Binder variants against a DUF4286 protein

The target is a DUF4286 domain-containing protein from Bacteroidota.

Target sequence: MSKILYNVTVKIDHDVHEDWLRWMRRVHIPAIMETGMFIEHRISRLLGTDESDGFTYSIQYLSPNMTTYQLYQEKHAYLLQKDHQDRYKGKFVAFRTLMKVL

Starting binder sequence: MEGLTYRIFEKDGKLHMKARYKGKNYELILKPNGGDVDLMFVGEFDEDISLMDLFSLIYELLKVFRSDLKAEGKDDKAELVEKAMEKVEKVMR

The predicted pose of the binder on its target:
Amino acid sequence: MSKILYNVTVKIDHDVHEDWLRWMRRVHIPAIMETGMFIEHRISRLLGTDESDGFTYSIQYLSPNMTTYQLYQEKHAYLLQKDHQDRYKGKFVAFRTLMKVL
Amino acid sequence: MEGLTYRIFEKDGKLHMKARYKGKNYELILKPNGGDVDLMFVGEFDEDISLMDLFSLIYELLKVFRSDLKAEGKDDKAELVEKAMEKVEKVMR
Repeated sequence: MSKILYNVTVKIDHDVHEDWLRWMRRVHIPAIMETGMFIEHRISRLLGTDESDGFTYSIQYLSPNMTTYQLYQEKHAYLLQKDHQDRYKGKFVAFRTLMKVL
Repeated sequence: MEGLTYRIFEKDGKLHMKARYKGKNYELILKPNGGDVDLMFVGEFDEDISLMDLFSLIYELLKVFRSDLKAEGKDDKAELVEKAMEKVEKVMR
């Protein structure tokens, strides 16, 4: 079965950027990984984008297959996404891309 | 977008567009979220696609999505798509 790459793109406002990156690396990404639904992750800052109003990051989580990814969405995603939203409401934009690894 | 075929439907409180373009399948899934929108894009990709090329594709598909909904008089759903377009646009800018 094909692995699934779950990519979250976040543009984060300048004024919360350092707090957000620290929280992402120390709390949020570890909490997502602790679900056991992803085998690895990567966080990257996008270069070549307009940074006048924020910084853009790609956070990628690799799931072993679609079934495991769907279980993450069913059992864990809502509360984890709510944690982020509650903490940074109005300070970011995000969207998600789901990709089959070829 | 020449050669694009698609269908638009609603399922489980989410607005969907399934599309086929240049031999590959894509899907946009929009879920209303308290005056905002959650955007999920699902796709088949060759190796070496850049994130910016991916974002451009998503944006072009969203334009078709909005145009179709407006043409059908579904302005409330077109507004949801427009919110998703704003998110992608802000990242691309």

All structures and outcomes here are computed, so each verdict comes from a model's prediction and not from a laboratory measurement.

1. With the starting binder as the reference, what does the swap R93L do at the tail of the chain? Result: The variant scores about level with the reference, which stays in place. Binder Arg93 makes a backbone hydrogen bond with target Asp50 and a salt bridge with Asp53. Leucine gives up both and rests against target Gly48, Thr49 and Asp50, so the new packing may make up for the lost polar contacts.

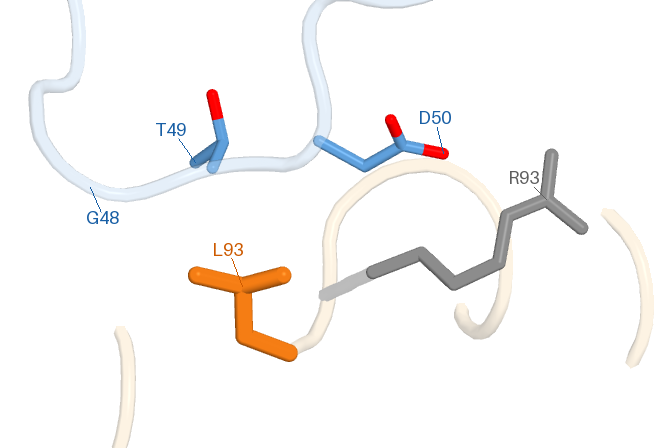
R93L beside target Gly48, Thr49 and Asp50, with the old binder laid onto the new pose, the old side chain gray, the new one orange and target residues blue. In every panel, a dashed line is a polar contact in that particular model; the text follows the consensus of the predictions, so the two can differ.

2. What follows when F45L replaces an aromatic ring in a binder loop? Result: By the model, binding is about as likely as before, and the swap is not kept. Like Phe45, the leucine lies against target Met99, and it adds contact with Val101 and a backbone hydrogen bond with Lys100. Either hydrophobic side chain seems adequate here.

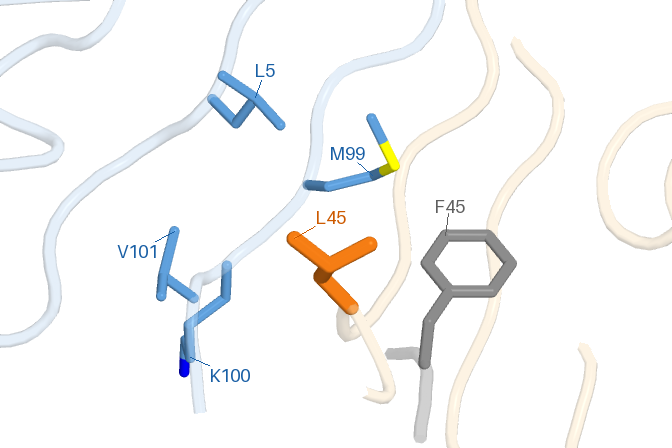
F45L with target Leu5, Met99, Lys100 and Val101.

3. How does M40Q, in the binder's fourth strand, compare? Result: It scores below the reference and is dropped. Binder Met40 packs against target Arg96 and Thr97. Glutamine keeps the Arg96 contact and forms a hydrogen bond to target Tyr69, but loses Thr97. Nonpolar packing along this target strand appears to be worth more than the new bond.

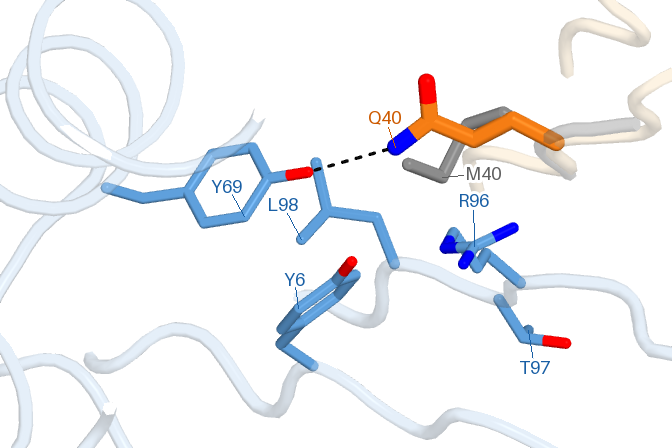
M40Q among target Tyr69, Arg96, Thr97 and Leu98.

4. What is the effect of L54F in the binder's first helix? Result: The model rates this variant less likely to bind, so Leu54 stays. Both side chains sit against target Thr97 and Met99, but with the ring in place, neighbouring binder Phe55 loses contact with target Leu46. The extra bulk may disturb how the helix settles on the target.

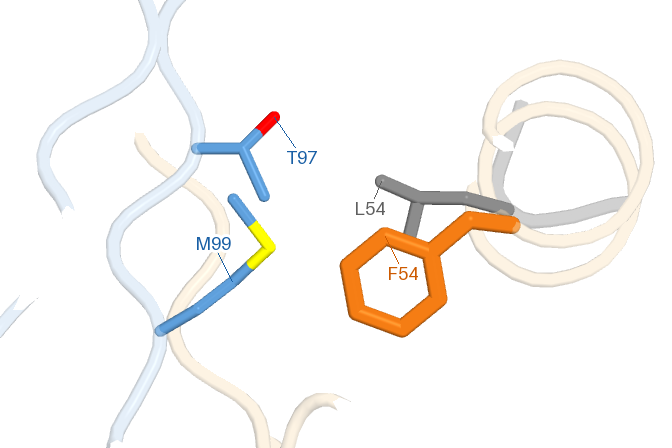
L54F next to target Thr97 and Met99.

5. Where does F41N + V91L rank, with one swap in the fourth strand and one in the second helix? Result: Far below the reference, and neither swap is kept. Binder Phe41 forms backbone hydrogen bonds with target Arg96 and Leu98 and packs against Thr97, while binder Val91 contacts target Thr9 and Phe95. The model cannot place the variant reliably, so its contacts are unknown. The lost ring, the larger residue at 91 or both could be responsible.

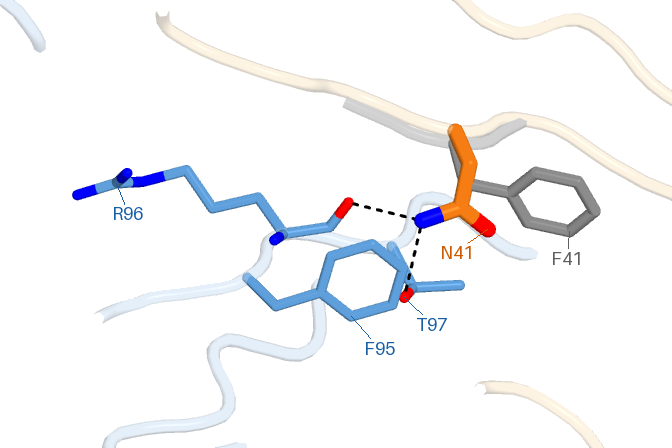
F41N with target Phe95, Arg96 and Thr97.

6. Does lengthening an acidic loop residue with D46E change anything? Result: The score is essentially unchanged, and the reference stands. Binder Asp46 has no consistent contact with the target, and glutamate only grazes target Leu102. The position probably lies too near the edge of the interface for so mild a swap to register.

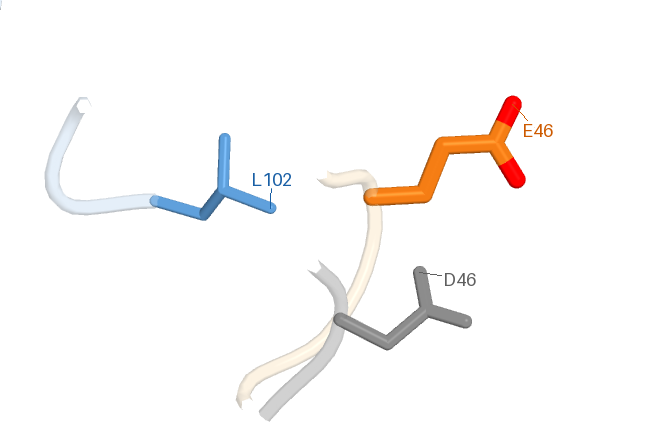
D46E near target Leu102.

7. What happens when V91W puts tryptophan in the second helix? Result: The variant is far less likely to bind, by the model, and is set aside. Binder Val91 fits against target Thr9 and Phe95, whereas the tryptophan variant has no trustworthy docked position. Since this swap comes alone, position 91 is clearly sensitive, plausibly because a space suited to valine cannot take a double ring.

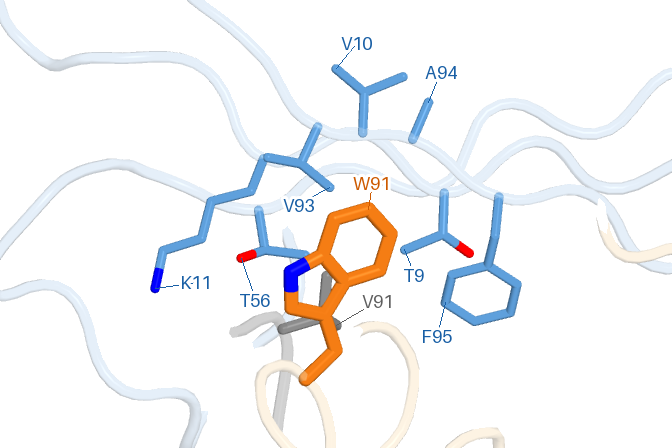
V91W with target Thr9, Lys11, Thr56, Val93 and Phe95.

8. How does the first helix respond to F55T, which trades a ring for a small polar group? Result: The variant roughly ties with the reference, and Phe55 is retained. The phenylalanine reaches target Thr9, Leu46 and Phe95, while threonine only brushes Phe95. The contacts do not explain why losing so much packing costs so little.

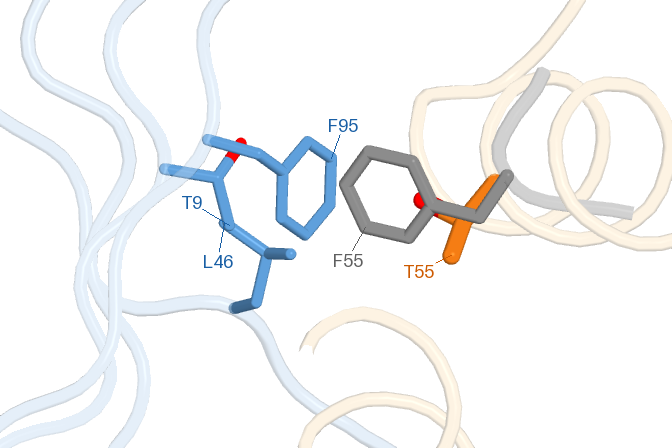
F55T facing target Thr9, Leu46 and Phe95.

9. What comes of M40G + V88I, in the fourth strand and second helix? Result: The pair scores far below the reference and is discarded. Without a side chain, binder position 40 loses its packing against target Arg96 and Thr97, leaving only a faint touch on Arg96. Binder Ile88 meets target Phe95 as valine does. Glycine, which also tends to loosen strands, is the likelier cause, though the two swaps are not tested separately.

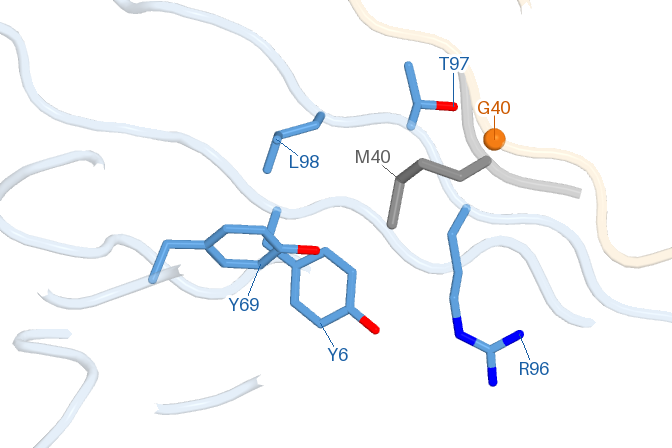
M40G with target Tyr69, Arg96, Thr97 and Leu98.

10. What does a negative charge do in the fourth strand, as in L39E? Result: Predicted binding is neither more nor less likely, so Leu39 stays. The leucine packs against target Phe95 and shares a backbone hydrogen bond with Arg96. Glutamate still contacts Phe95, hydrogen bonds with Arg96 and adds a salt bridge to it, while binder Phe41 gains contact with Phe95. The charge pairing may offset the cost of a polar group beside an aromatic ring.

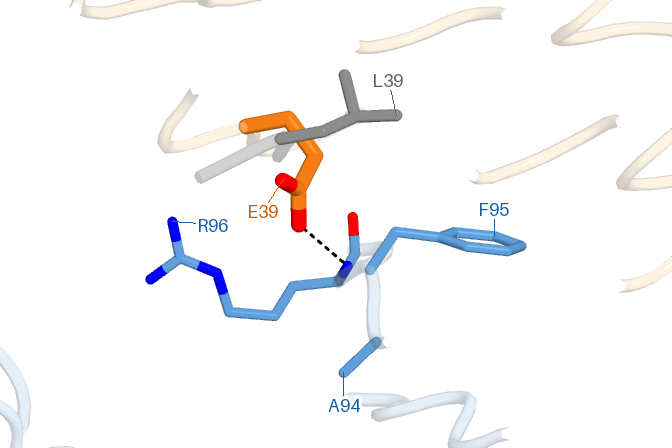
L39E beside target Ala94, Phe95 and Arg96.

11. How does L39I + K87W fare, again pairing the fourth strand with the second helix? Result: The model finds it far less likely to bind, and both swaps are left behind. In the reference, binder Leu39 engages target Phe95 and Arg96, and binder Lys87 skims target Val93, Ala94 and Phe95. The variant's placement is too uncertain to read contacts from. Both swaps alter shapes near Phe95, so crowding is possible, but neither can be singled out.

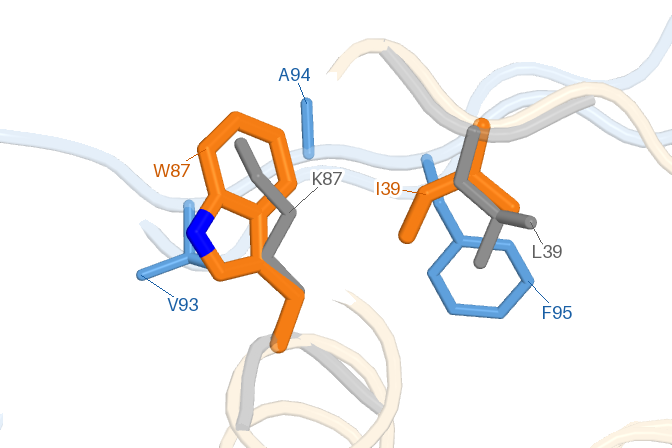
K87W and L39I with target Val93, Ala94 and Phe95.

12. What about M40I + R93E, which branches a strand residue and reverses the charge of the tail residue? Result: This variant scores below the reference and is not adopted. Binder Ile40 loses target Thr97 and hardly reaches Arg96. Binder Glu93 gives up arginine's bonds with target Asp50 and Asp53 and puts a negative charge near Asp50. Thinner packing and repulsion could each contribute.

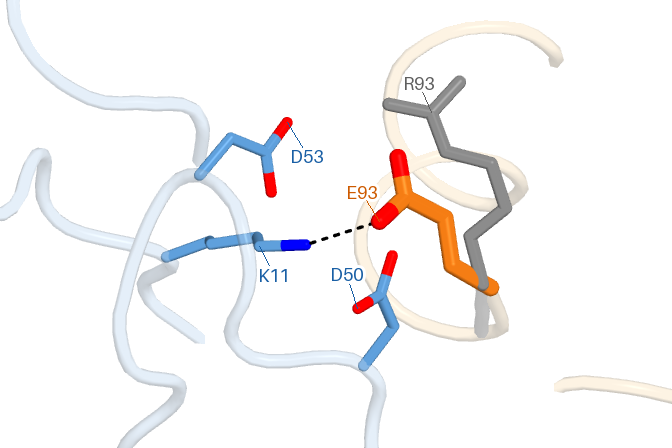
R93E near target Lys11, Asp50 and Asp53.

13. How does a long, flexible side chain do in the second helix, with V91M? Result: It scores far below the reference, so Val91 remains. Methionine keeps valine's contacts with target Thr9 and Phe95 and spreads onto Val10, Lys11, Val93 and Ala94. Touching more residues need not mean fitting better. Together with the tryptophan variant, this suggests that the site favors a compact side chain.

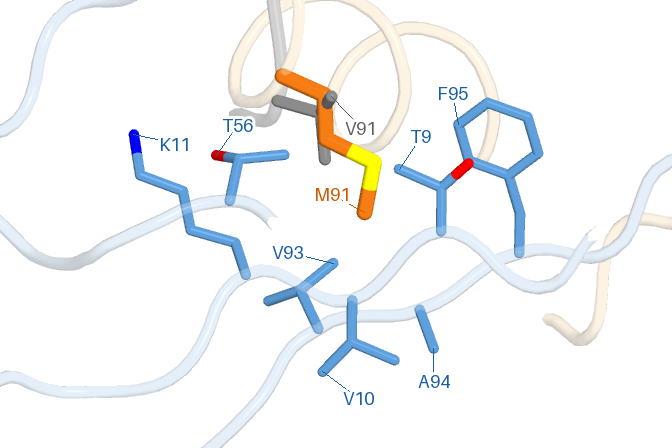
V91M among target Thr9, Val10, Lys11, Val93, Ala94 and Phe95.

14. What do K24R + M40L do in the third and fourth strands? Result: The variant is more likely to bind, by the model, and becomes the reference, carrying both swaps forward. Binder Lys24 has no stable target contact, and arginine just reaches target Leu102. Binder Leu40 packs against target Arg96 and Thr97 as methionine does, which glutamine, glycine and isoleucine do not fully manage. Leucine may supply that packing with less flexibility, but the gain cannot be assigned to either swap alone.

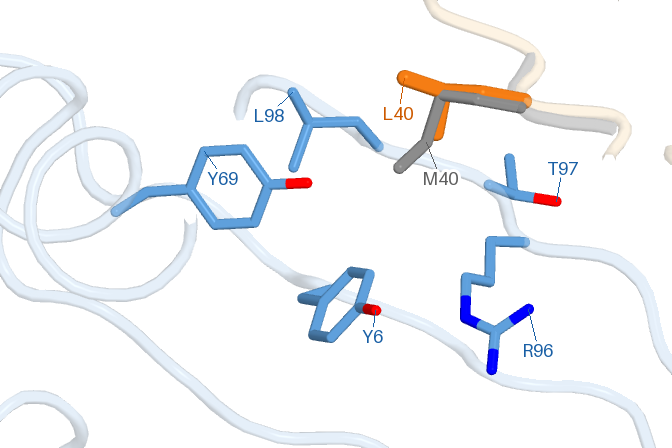
M40L with target Tyr69, Arg96, Thr97 and Leu98.

15. Does L61F, in the first helix, make a difference? Result: It scores on a par with the new reference and is not carried forward. Neither leucine nor phenylalanine keeps up a contact with the target from this position, which probably explains the lack of effect.

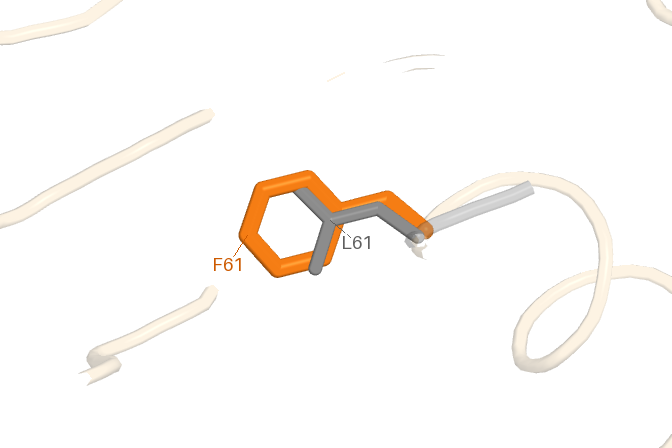
L61F, with no target residue close enough to be drawn.

16. What happens when L39Y + I58W adds aromatic rings to the fourth strand and first helix? Result: The variant falls far below the reference and is dropped. Binder Tyr39 still contacts target Phe95 but loses the backbone hydrogen bond with Arg96. Binder Trp58 presses against target Thr97, where isoleucine only grazes Phe95 and Thr97. Elsewhere, binder Lys87 loses its hydrogen bond to the backbone of target Ala94, while binder Glu44 and Phe45 gain bonds with target Lys100. One or both rings may shift the binder, loosening one end of the strand pairing.

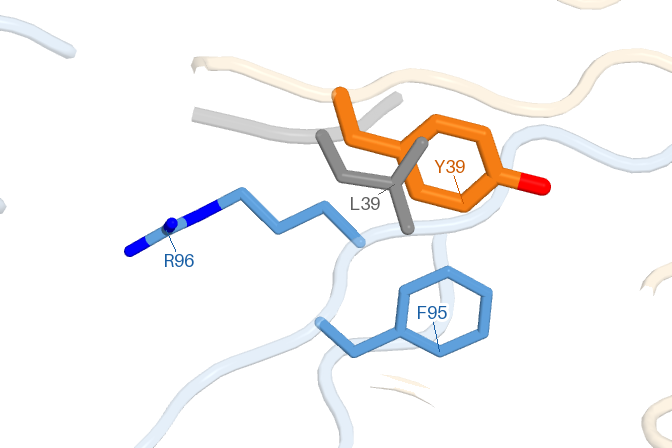
L39Y next to target Phe95 and Arg96.

17. How does a neutral amide compare in the fourth strand, with L39Q? Result: Binding is less likely, by the model, and Leu39 stays. Glutamine preserves the contact with target Phe95 and the backbone bond with Arg96. Binder Phe41 gains target Phe95, and binder Lys87 trades its bond to target Ala94 for packing against Val93. Glutamine may pay for its polarity without glutamate's compensating salt bridge, although those two swaps are judged against different references.

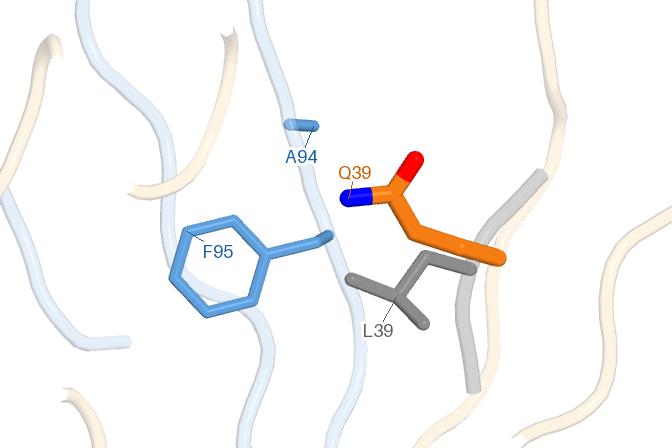
L39Q beside target Ala94 and Phe95.

18. What does I58E do, placing an acid in the first helix? Result: The variant scores far above the reference and takes its place. Binder Ile58 lightly touches target Phe95 and Thr97, and glutamate only brushes Phe95. Binder Phe45 gains packing against target Thr97, but binder Val91 loses target Thr9, and binder Gly43 and Arg93 lose backbone bonds with target Lys100 and Asp50, respectively. These contacts do not account for so large a gain.

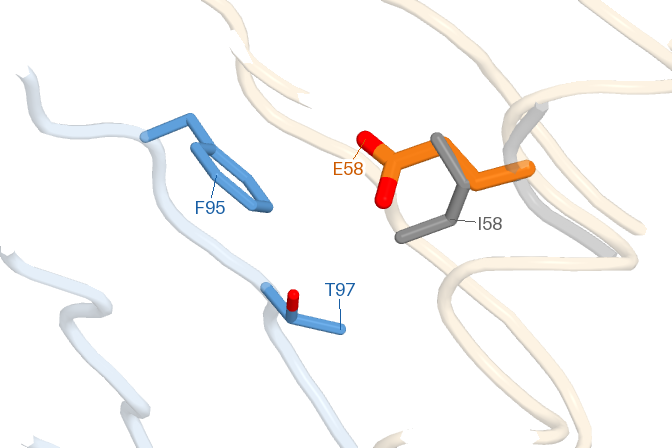
I58E with target Phe95 and Thr97.

19. Where does L54V + K90R land, with one conservative swap in each helix? Result: About even with the reference, so neither swap is kept. Binder Val54 only skims target Thr97 and Met99, where leucine packs against Thr97. Binder Arg90 retains lysine's contacts with target Lys11, Asp53 and Val93 and adds a hydrogen bond to the Asp53 backbone. Other binder residues gain contacts with target Lys100 and Leu102 and lose them with Lys11, Leu46 and Thr97, so the changes may cancel.

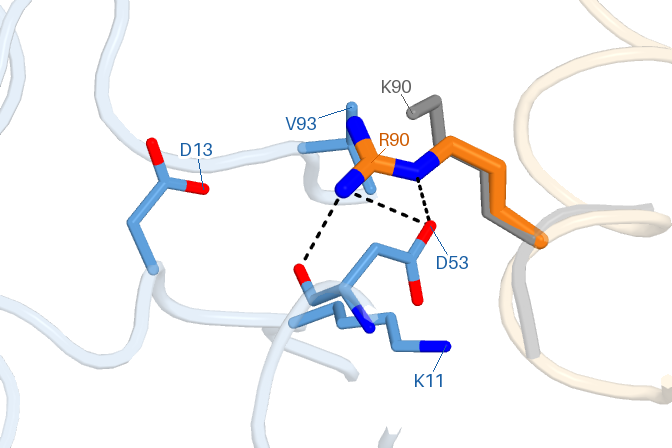
K90R among target Lys11, Asp13, Asp53 and Val93.

The best design overall carries K24R + M40L + I58E. It scores far above the starting binder, and its interface is predicted with confidence.

Final binder sequence: MEGLTYRIFEKDGKLHMKARYKGRNYELILKPNGGDVDLLFVGEFDEDISLMDLFSLEYELLKVFRSDLKAEGKDDKAELVEKAMEKVEKVMR

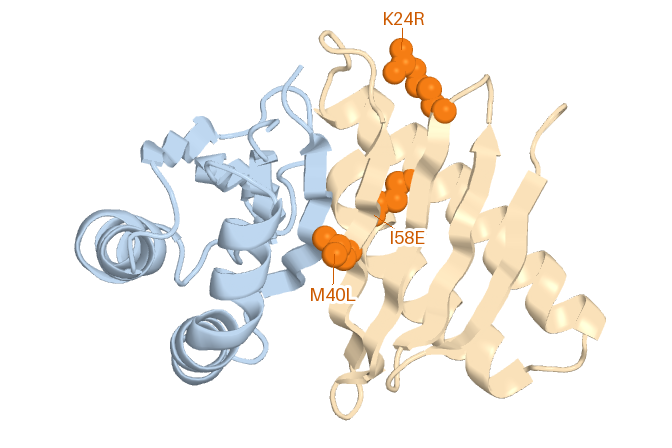
The whole final complex, with the target pale blue, the binder pale orange and the side chains changed by K24R + M40L + I58E as orange spheres.

The predictions favor a binder whose fourth strand pairs with the target strand running from Phe95 to Met99. Binder Leu39, Phe41 and Gly43 supply backbone hydrogen bonds to target Arg96 and Leu98, while hydrophobic side chains at binder positions 39 to 42 and 45 cover that strand. Position 40 does best with a nonpolar residue that reaches both target Arg96 and Thr97, as leucine and methionine do. Position 39 suits leucine and tolerates glutamate, which can pair with target Arg96.

In the binder's second helix, Val88 and Val91 rest against target Phe95, and position 91 favors compact valine over the larger residues tried. Binder Lys90 and Arg93 offer positive charge to target Asp53 and Asp50, though leucine also serves at 93. In the first helix, Leu51, Leu54 and Phe55 add packing, with smaller residues tolerated at 54 and 55. Glutamate is strongly favored over isoleucine at 58, for reasons the contacts leave open.

The predictions disfavor tryptophan or methionine at binder position 91, phenylalanine at 54, and glutamine at 39 or 40. Replacing Phe41, putting glycine or isoleucine at 40, adding large rings at 39, 58 or 87, and placing an acid at 93 also look risky, though that evidence comes only from paired swaps.